The site on this DUF5018-related domain-containing protein from Bacteroidota poses a mixed chemical problem. An exposed strand offers backbone groups that need hydrogen-bond partners, while the valines and prolines around it sit among charged side chains. A binder has to cover the nonpolar surface without stranding those polar groups. All structures here are computed, and every outcome is a prediction drawn from scoring a modeled interface.

Target sequence: MKKITYILWMSWIVMGTSSCLKAGLDEDLPKFRDALMSDVFMEYVYETAGTGASPVVKAVSMNLSGKAFKKREDTGAAVDSAVFTVSVPGASGTFTAEERAKVTTANLSFMCNISTAATMEPVDGAPRPGVPGDFSQPRKYRITAADGSSREWVVRIASFIK

Starting design, a 63-residue minibinder: QREEGWRRYEFEFRRPGESRPYYYLADIGEDGEVEAYPEDPDDPEAREALPEARSWIRRYAAR

Backbone model:
Amino acid sequence: MKKITYILWMSWIVMGTSSCLKAGLDEDLPKFRDALMSDVFMEYVYETAGTGASPVVKAVSMNLSGKAFKKREDTGAAVDSAVFTVSVPGASGTFTAEERAKVTTANLSFMCNISTAATMEPVDGAPRPGVPGDFSQPRKYRITAADGSSREWVVRIASFIK
Amino acid sequence: QREEGWRRYEFEFRRPGESRPYYYLADIGEDGEVEAYPEDPDDPEAREALPEARSWIRRYAAR
Repeated sequence: MKKITYILWMSWIVMGTSSCLKAGLDEDLPKFRDALMSDVFMEYVYETAGTGASPVVKAVSMNLSGKAFKKREDTGAAVDSAVFTVSVPGASGTFTAEERAKVTTANLSFMCNISTAATMEPVDGAPRPGVPGDFSQPRKYRITAADGSSREWVVRIASFIK
Repeated sequence: QREEGWRRYEFEFRRPGESRPYYYLADIGEDGEVEAYPEDPDDPEAREALPEARSWIRRYAAR
């Protein structure tokens, strides 16, 4: 009785171990092939005189609206896209009317949320994420999933409202 | 006490979706190295936000 039970249990345990590994890979692990952009943010970064010897660096968040994230499979385009409207908030405090007038699509900082465990890099001279740069034309980024697969995403400002 | 070639900045940082700012003193070297600290070291919320603020400051320094 015990010997037969152990043989069946050992075979079941080995098969069960394979099933647990498969189940762990399918259900409890992060998705390793996702390379998606899920949200976008932009800011204007400026310096203002401090009260002491040190300059003060501040950021103004842009108001983003009409955000559309589209996979190339759904549009027939060559790459995925993130498209949105950028509105510059009103002047307030140290973000004076004069400072606000300096805001353009050529001097914005772009950040985004991407898939868990993915990485992102600029393509064709796009500004590094979080570094002020020029978005007056569409910019391309490569998002690389944890499994090494990648997708290209175009970031485009559809409309800029001041 | 920073070495020559460093410049001190004050950074006004806001966490995503929050209206309260936190202030950090940061020394930025000529090569873009950053050392950043809360302006008020006894503010627990500023200490909690420091990793996010430091990352943002490093991006500014890299521009």

The binder's first strand runs along the target's, with Arg8, Glu10 and Glu12 making backbone hydrogen bonds and Tyr9 and Phe11 covering nonpolar surface. Its helix supplies Trp56, Arg59 and Tyr60, followed by Arg63 at the tail. All mutations are in the binder, each set applied to the running best.

## Step 1

D27E/R59S scores above the starting design and becomes the running best. Binder residue 27, on the second strand, has no lasting target contact in either form. On the helix, Ser59 rests against target Gly130, as arginine did. A compact side chain may suit this loop, but the contacts are unchanged and neither mutation is tested alone.

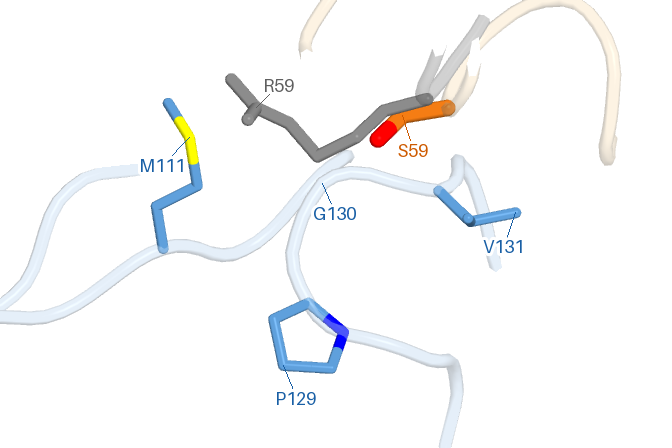
R59S beside target Pro129, Gly130 and Val131, with the old side chain gray, the new one orange and the target blue. These views use one predicted model apiece and draw its polar contacts as dashes; only those that persist from model to model count as bonds in the text.

## Step 2

E10R/S59R scores far below the running best. Binder Arg10 keeps the backbone bonds to target Pro55 and Val57 and the contact with Val56, Arg59 still meets target Gly130, and binder Trp56 gains a contact with target Val57. None of this explains the drop. Added positive charge near target Lys58 and Arg128 is one possible cause.

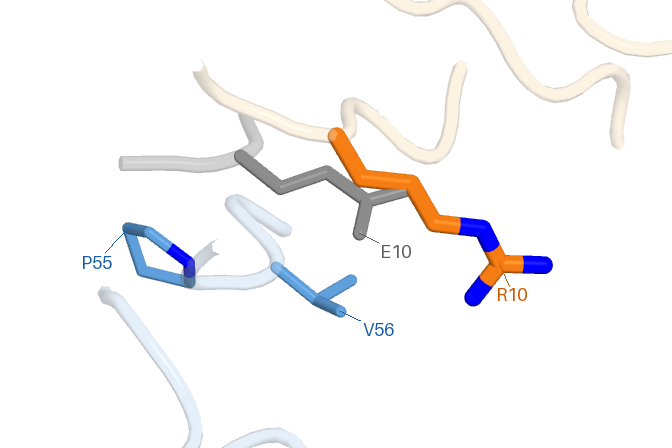
E10R with target Pro55 and Val56.

## Step 3

R8L/F11V/E12W/Y60M falls far below the running best, and the complex cannot be modeled reliably. Binder Arg8 only grazed the target by this stage, but Phe11 covered target Val57, Glu12 formed a salt bridge with target Lys58, and Tyr60 hydrogen-bonded to target Glu47. Valine offers less cover, tryptophan has no charge and methionine has no hydroxyl, so several losses may add up.

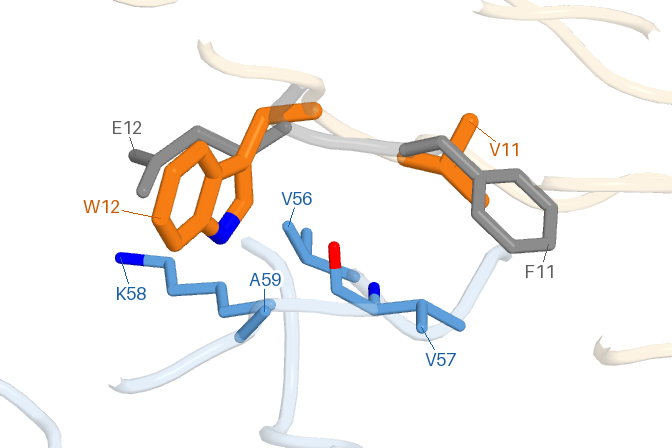
E12W and F11V, laid onto the earlier pose, with target Val56, Val57, Lys58 and Ala59.

## Step 4

R8P/E48D/S59A/Y60H also scores far below the running best, leaving the binding mode uncertain. Binder Tyr60 lay across target Val45 and Val57 while reaching Glu47, a span that the shorter histidine may not manage. Alanine also removes the binder's hydroxyl beside target Gly130, and proline restricts the first strand's backbone. Binder Glu48 had no regular target contact.

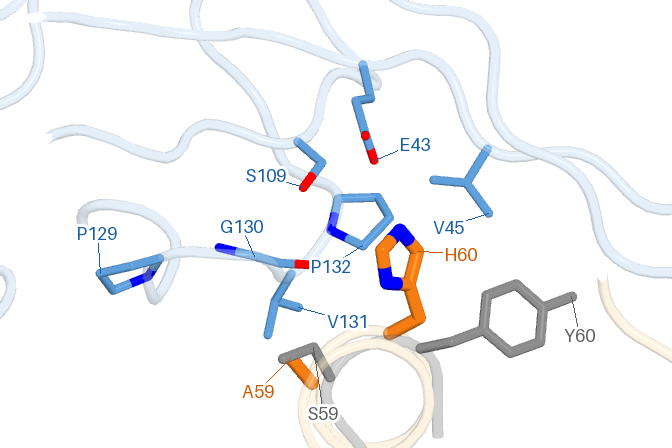
Y60H and S59A, overlaid on the earlier pose, near target Val45, Gly130, Val131 and Pro132.

## Step 5

With Y9F/E12L/Y60R/R63Y, the score drops far below the running best and no dependable placement emerges. The mutations remove the charges that paired binder Glu12 with target Lys58 and binder Arg63 with target Glu47. They also put a charged group where binder Tyr60 covered valines. Phe9 keeps its ring and looks mildest, though its effect cannot be separated.

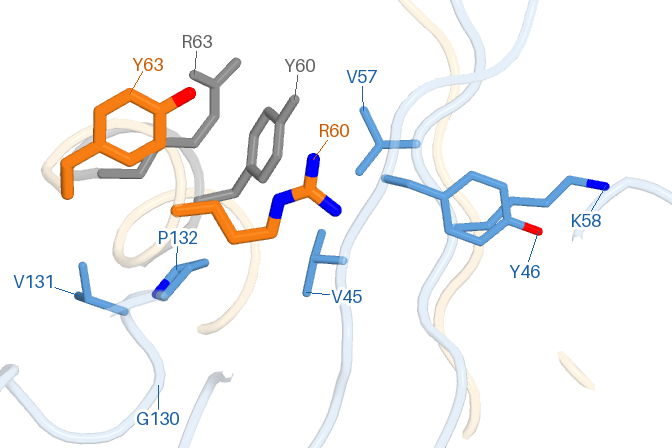
Y60R and R63Y, placed on the earlier pose, with target Val45, Val57 and Pro132.

## Step 6

E4A/S59E scores far below the running best, without a trustworthy model of the complex. Binder Glu4 sits in a loop with no persistent target contact, so suspicion falls on position 59. A carboxylate there could be poorly accommodated by the backbone carbonyls around target Gly130, although this remains an inference.

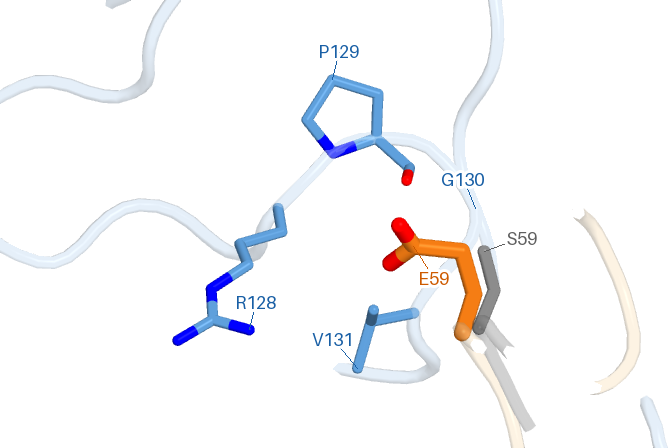
S59E, superimposed on the earlier pose, beside target Arg128, Pro129, Gly130 and Val131.

## Step 7

E10Q/R14I lands far below the running best, and the binder's position becomes uncertain. Glutamine could in principle make the backbone bonds that binder Glu10 made to target Pro55 and Val57, and binder Arg14 had no stable target contact. The old contacts give no clear reason; a change in charge or in the binder's own fold may be involved.

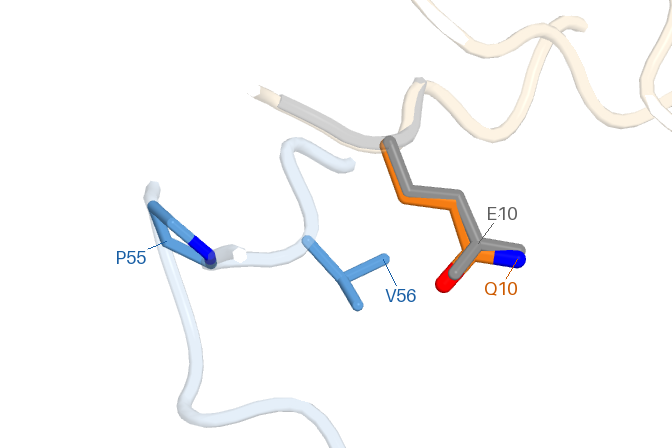
E10Q, laid onto the earlier pose, next to target Pro55 and Val56.

## Step 8

Y9W alone scores far below the running best and yields no reliable complex. Binder Tyr9 nestled against target Pro55 and Val57, right beside the paired strands. Tryptophan is also aromatic, but its wider ring system may not fit without disturbing that pairing. Here the loss belongs to a single mutation.

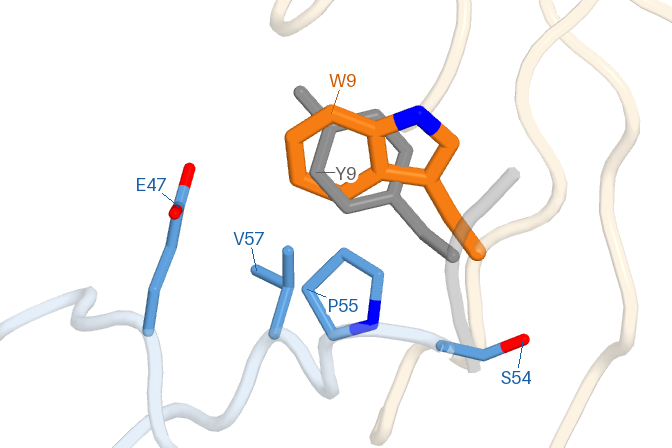
Y9W among target Glu47, Ser54, Pro55 and Val57.

## Step 9

R8T/W56M puts the design far below the running best, with its docking unresolved. Binder Trp56 hydrogen-bonded to target Glu43 and leaned on target Ala59, whereas binder Arg8 only brushed target Ser54 and Pro55. Flexible methionine may be a poor substitute for a broad, rigid ring, though Thr8 could contribute.

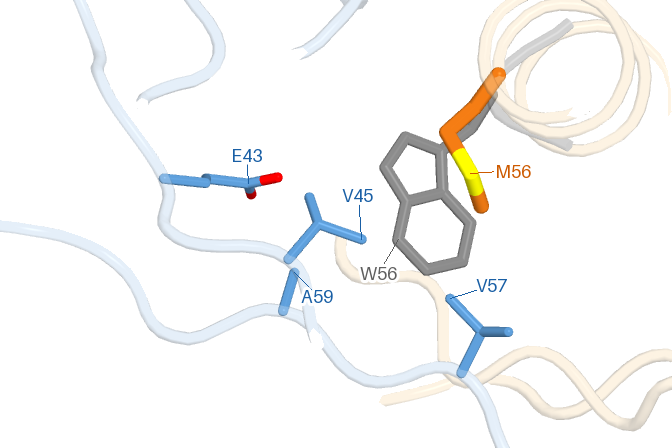
W56M with target Glu43, Val45, Val57 and Ala59.

## Step 10

R8Y/E10M scores below the running best. Binder Tyr8 stays at the fringe, and Met10 keeps the backbone bonds and the contact with target Val56. The visible loss is elsewhere, in the salt bridge from binder Arg63 to target Glu47. Changes on the strand may therefore affect how the helix end sits.

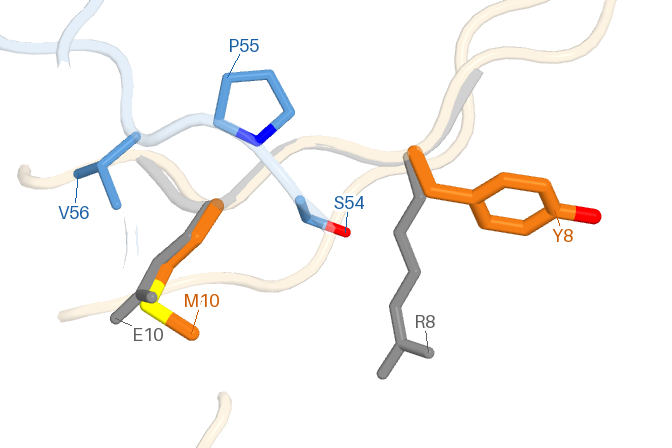
E10M and R8Y alongside target Ser54, Pro55 and Val56.

## Step 11

R8N/G32D/Y37E/W56F scores above the running best, and all four mutations are carried forward. Binder Phe56 gives up tryptophan's hydrogen bond to target Glu43, keeps the contact with target Ala59 and adds target Val45. A nonpolar ring plausibly suits that pair. Credit remains shared, since binder Asn8 (still peripheral) and Asp32 and Glu37 (on the third strand, without steady contacts) also make the binder more negative.

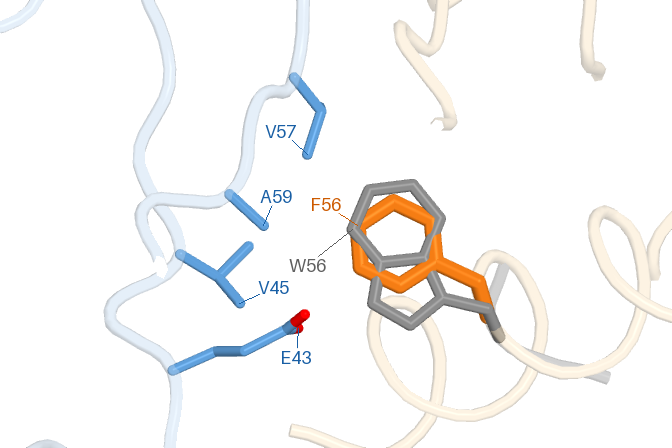
W56F near target Glu43, Val45, Val57 and Ala59.

## Step 12

E12Y/S59W/Y60K/R63Y comes in far below the running best, with no convincing bound arrangement. As in step 5, the binder loses its charged partners for target Lys58 and Glu47, and a cation replaces the ring that covered target Val45 and Val57. Tryptophan may additionally crowd target Gly130.

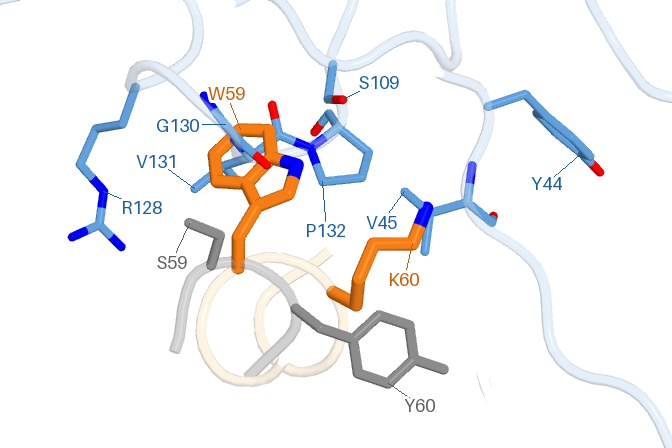
S59W and Y60K, overlaid on the earlier pose, with target Val45, Arg128, Gly130 and Val131.

## Step 13

N8Y/E10P scores far below the running best, and the model cannot place it with confidence. Binder Asn8 contributed little direct contact, but the backbone of Glu10 bonded to target Pro55 and Val57. Proline has no amide hydrogen to donate and fits poorly within a strand, so it probably breaks the pairing.

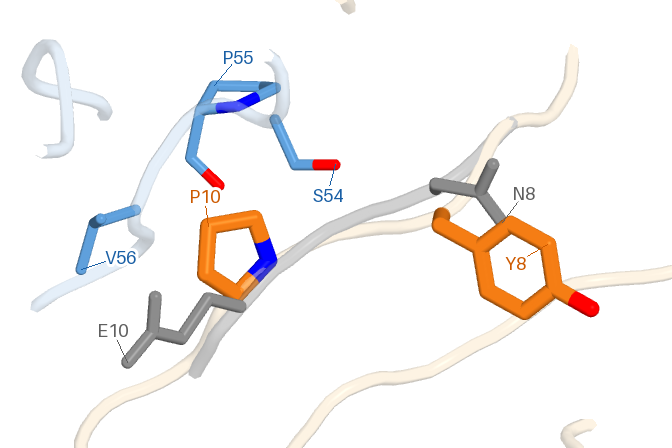
E10P and N8Y, placed on the earlier pose, by target Ser54, Pro55 and Val56.

## Step 14

R7K/L50W scores above the running best and takes its place. Neither binder position, 7 on the first strand or 50 on the helix, touches the target consistently before or after. The contacts do not explain the gain, which might come from within the binder's fold.

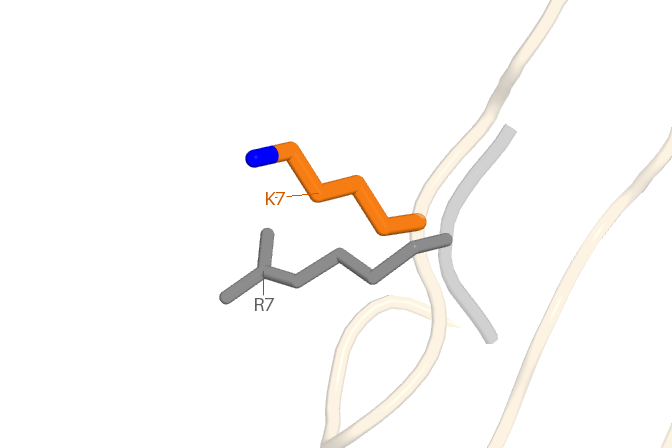
R7K, with no target residue close enough to be drawn.

## Step 15

For N8P/F56W the score is below the running best. Binder Pro8 now rests against target Ser54, and the whole pose shifts. Trp56 contacts target Val45 and Val57, but loses target Ala59 and does not recover its former bond to Glu43. This fits a preference for phenylalanine, though the proline could equally be responsible.

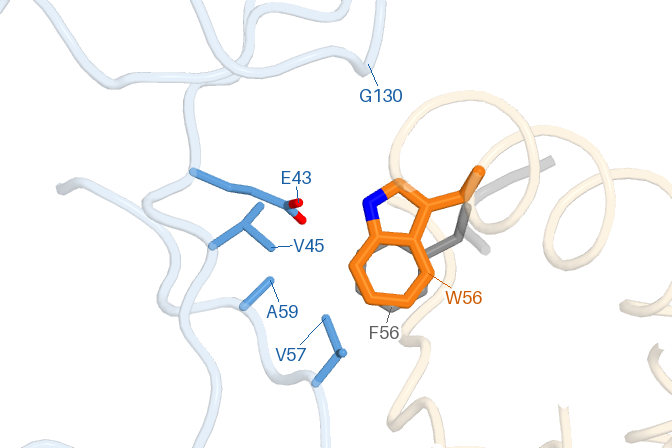
F56W with target Glu43, Val45, Val57, Ala59 and Gly130.

## Step 16

Y9L/E10L/E48Q/F56Y finishes far below the running best, its interface unresolved. Leucines replace the binder's ring against target Pro55 and Val57 and its glutamate against target Val56. Tyr56 adds a hydroxyl to a ring that sat on nonpolar target Val45 and Ala59. Any of these could be costly, while binder residue 48 had no steady contact to lose.

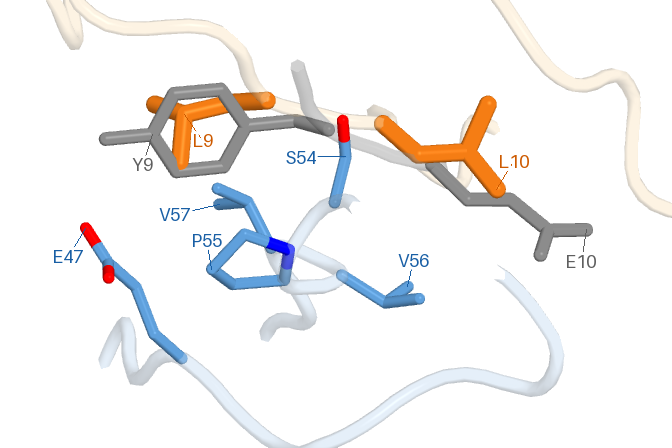
E10L and Y9L, laid onto the earlier pose, along target Pro55, Val56 and Val57.

## Step 17

S59N scores above the running best and is kept. Binder Ser59 by now touches both Gly130 and Val131 of the target, and Asn59 meets the same residues. The slightly larger, neutral amide may fit the loop more closely. The gain belongs to this mutation, but no new hydrogen bond appears to account for it.

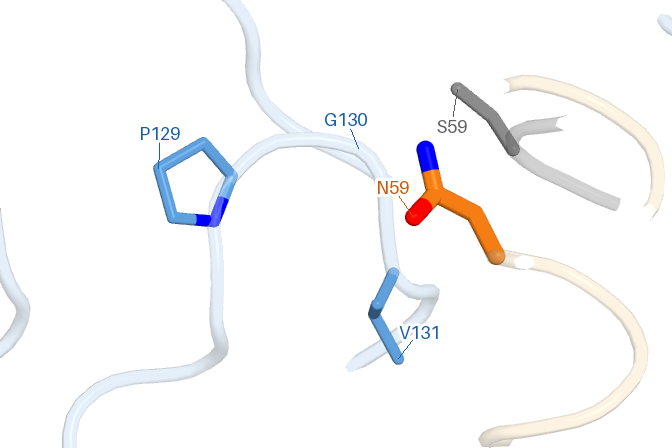
S59N against target Pro129, Gly130 and Val131.

## The final design

The overall best is the design from step 17: QREEGWKNYEFEFRRPGESRPYYYLAEIGEDDEVEAEPEDPDDPEAREAWPEARSFIRNYAAR

It carries R7K/R8N/D27E/G32D/Y37E/L50W/W56F/R59N, scores far above the start and has a confidently predicted interface.

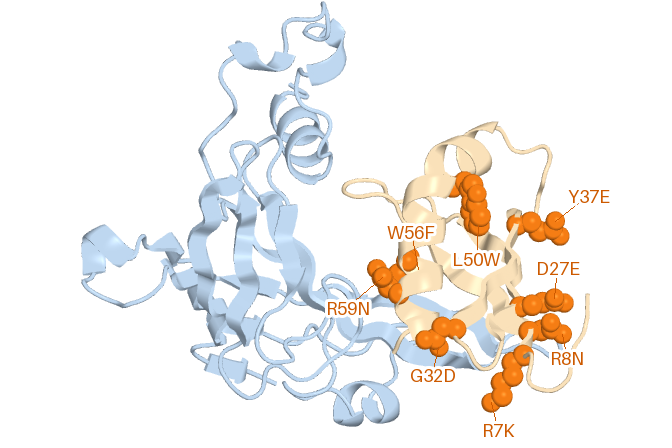
The final complex, with the target pale blue, the binder pale orange and side chains that differ from the start as orange spheres.

## What the target wants

The predictions favor a binder strand paired with target Pro55 and Val57 through the backbone of positions 10 and 12, with glutamate at both. Glu12 forms a salt bridge with target Lys58. Why Glu10 is preferred is unclear, and every replacement of it came with other mutations. Binder Tyr9 and Phe11 supply aromatic cover for target Val57, with Tyr9 also meeting Pro55.

On the helix, the models favor Phe56 against target Val45 and Ala59, and a compact, neutral, polar residue at 59, best asparagine, against target Gly130 and Val131. Binder Tyr60 covers target Val45 and Val57 while hydrogen-bonding to Glu47. Binder Arg63 pairs with that same glutamate and touches target Pro132.

The predictions argue most directly against tryptophan at binder position 9. On evidence from combined mutations, they also discourage proline in the pairing strand, bulky or charged residues at 59, replacing Tyr60, and removing the salt bridges. Gains came with changes at 56 and 59 and at positions with little or no target contact, always leaving residues 9 to 12, Tyr60 and Arg63 intact.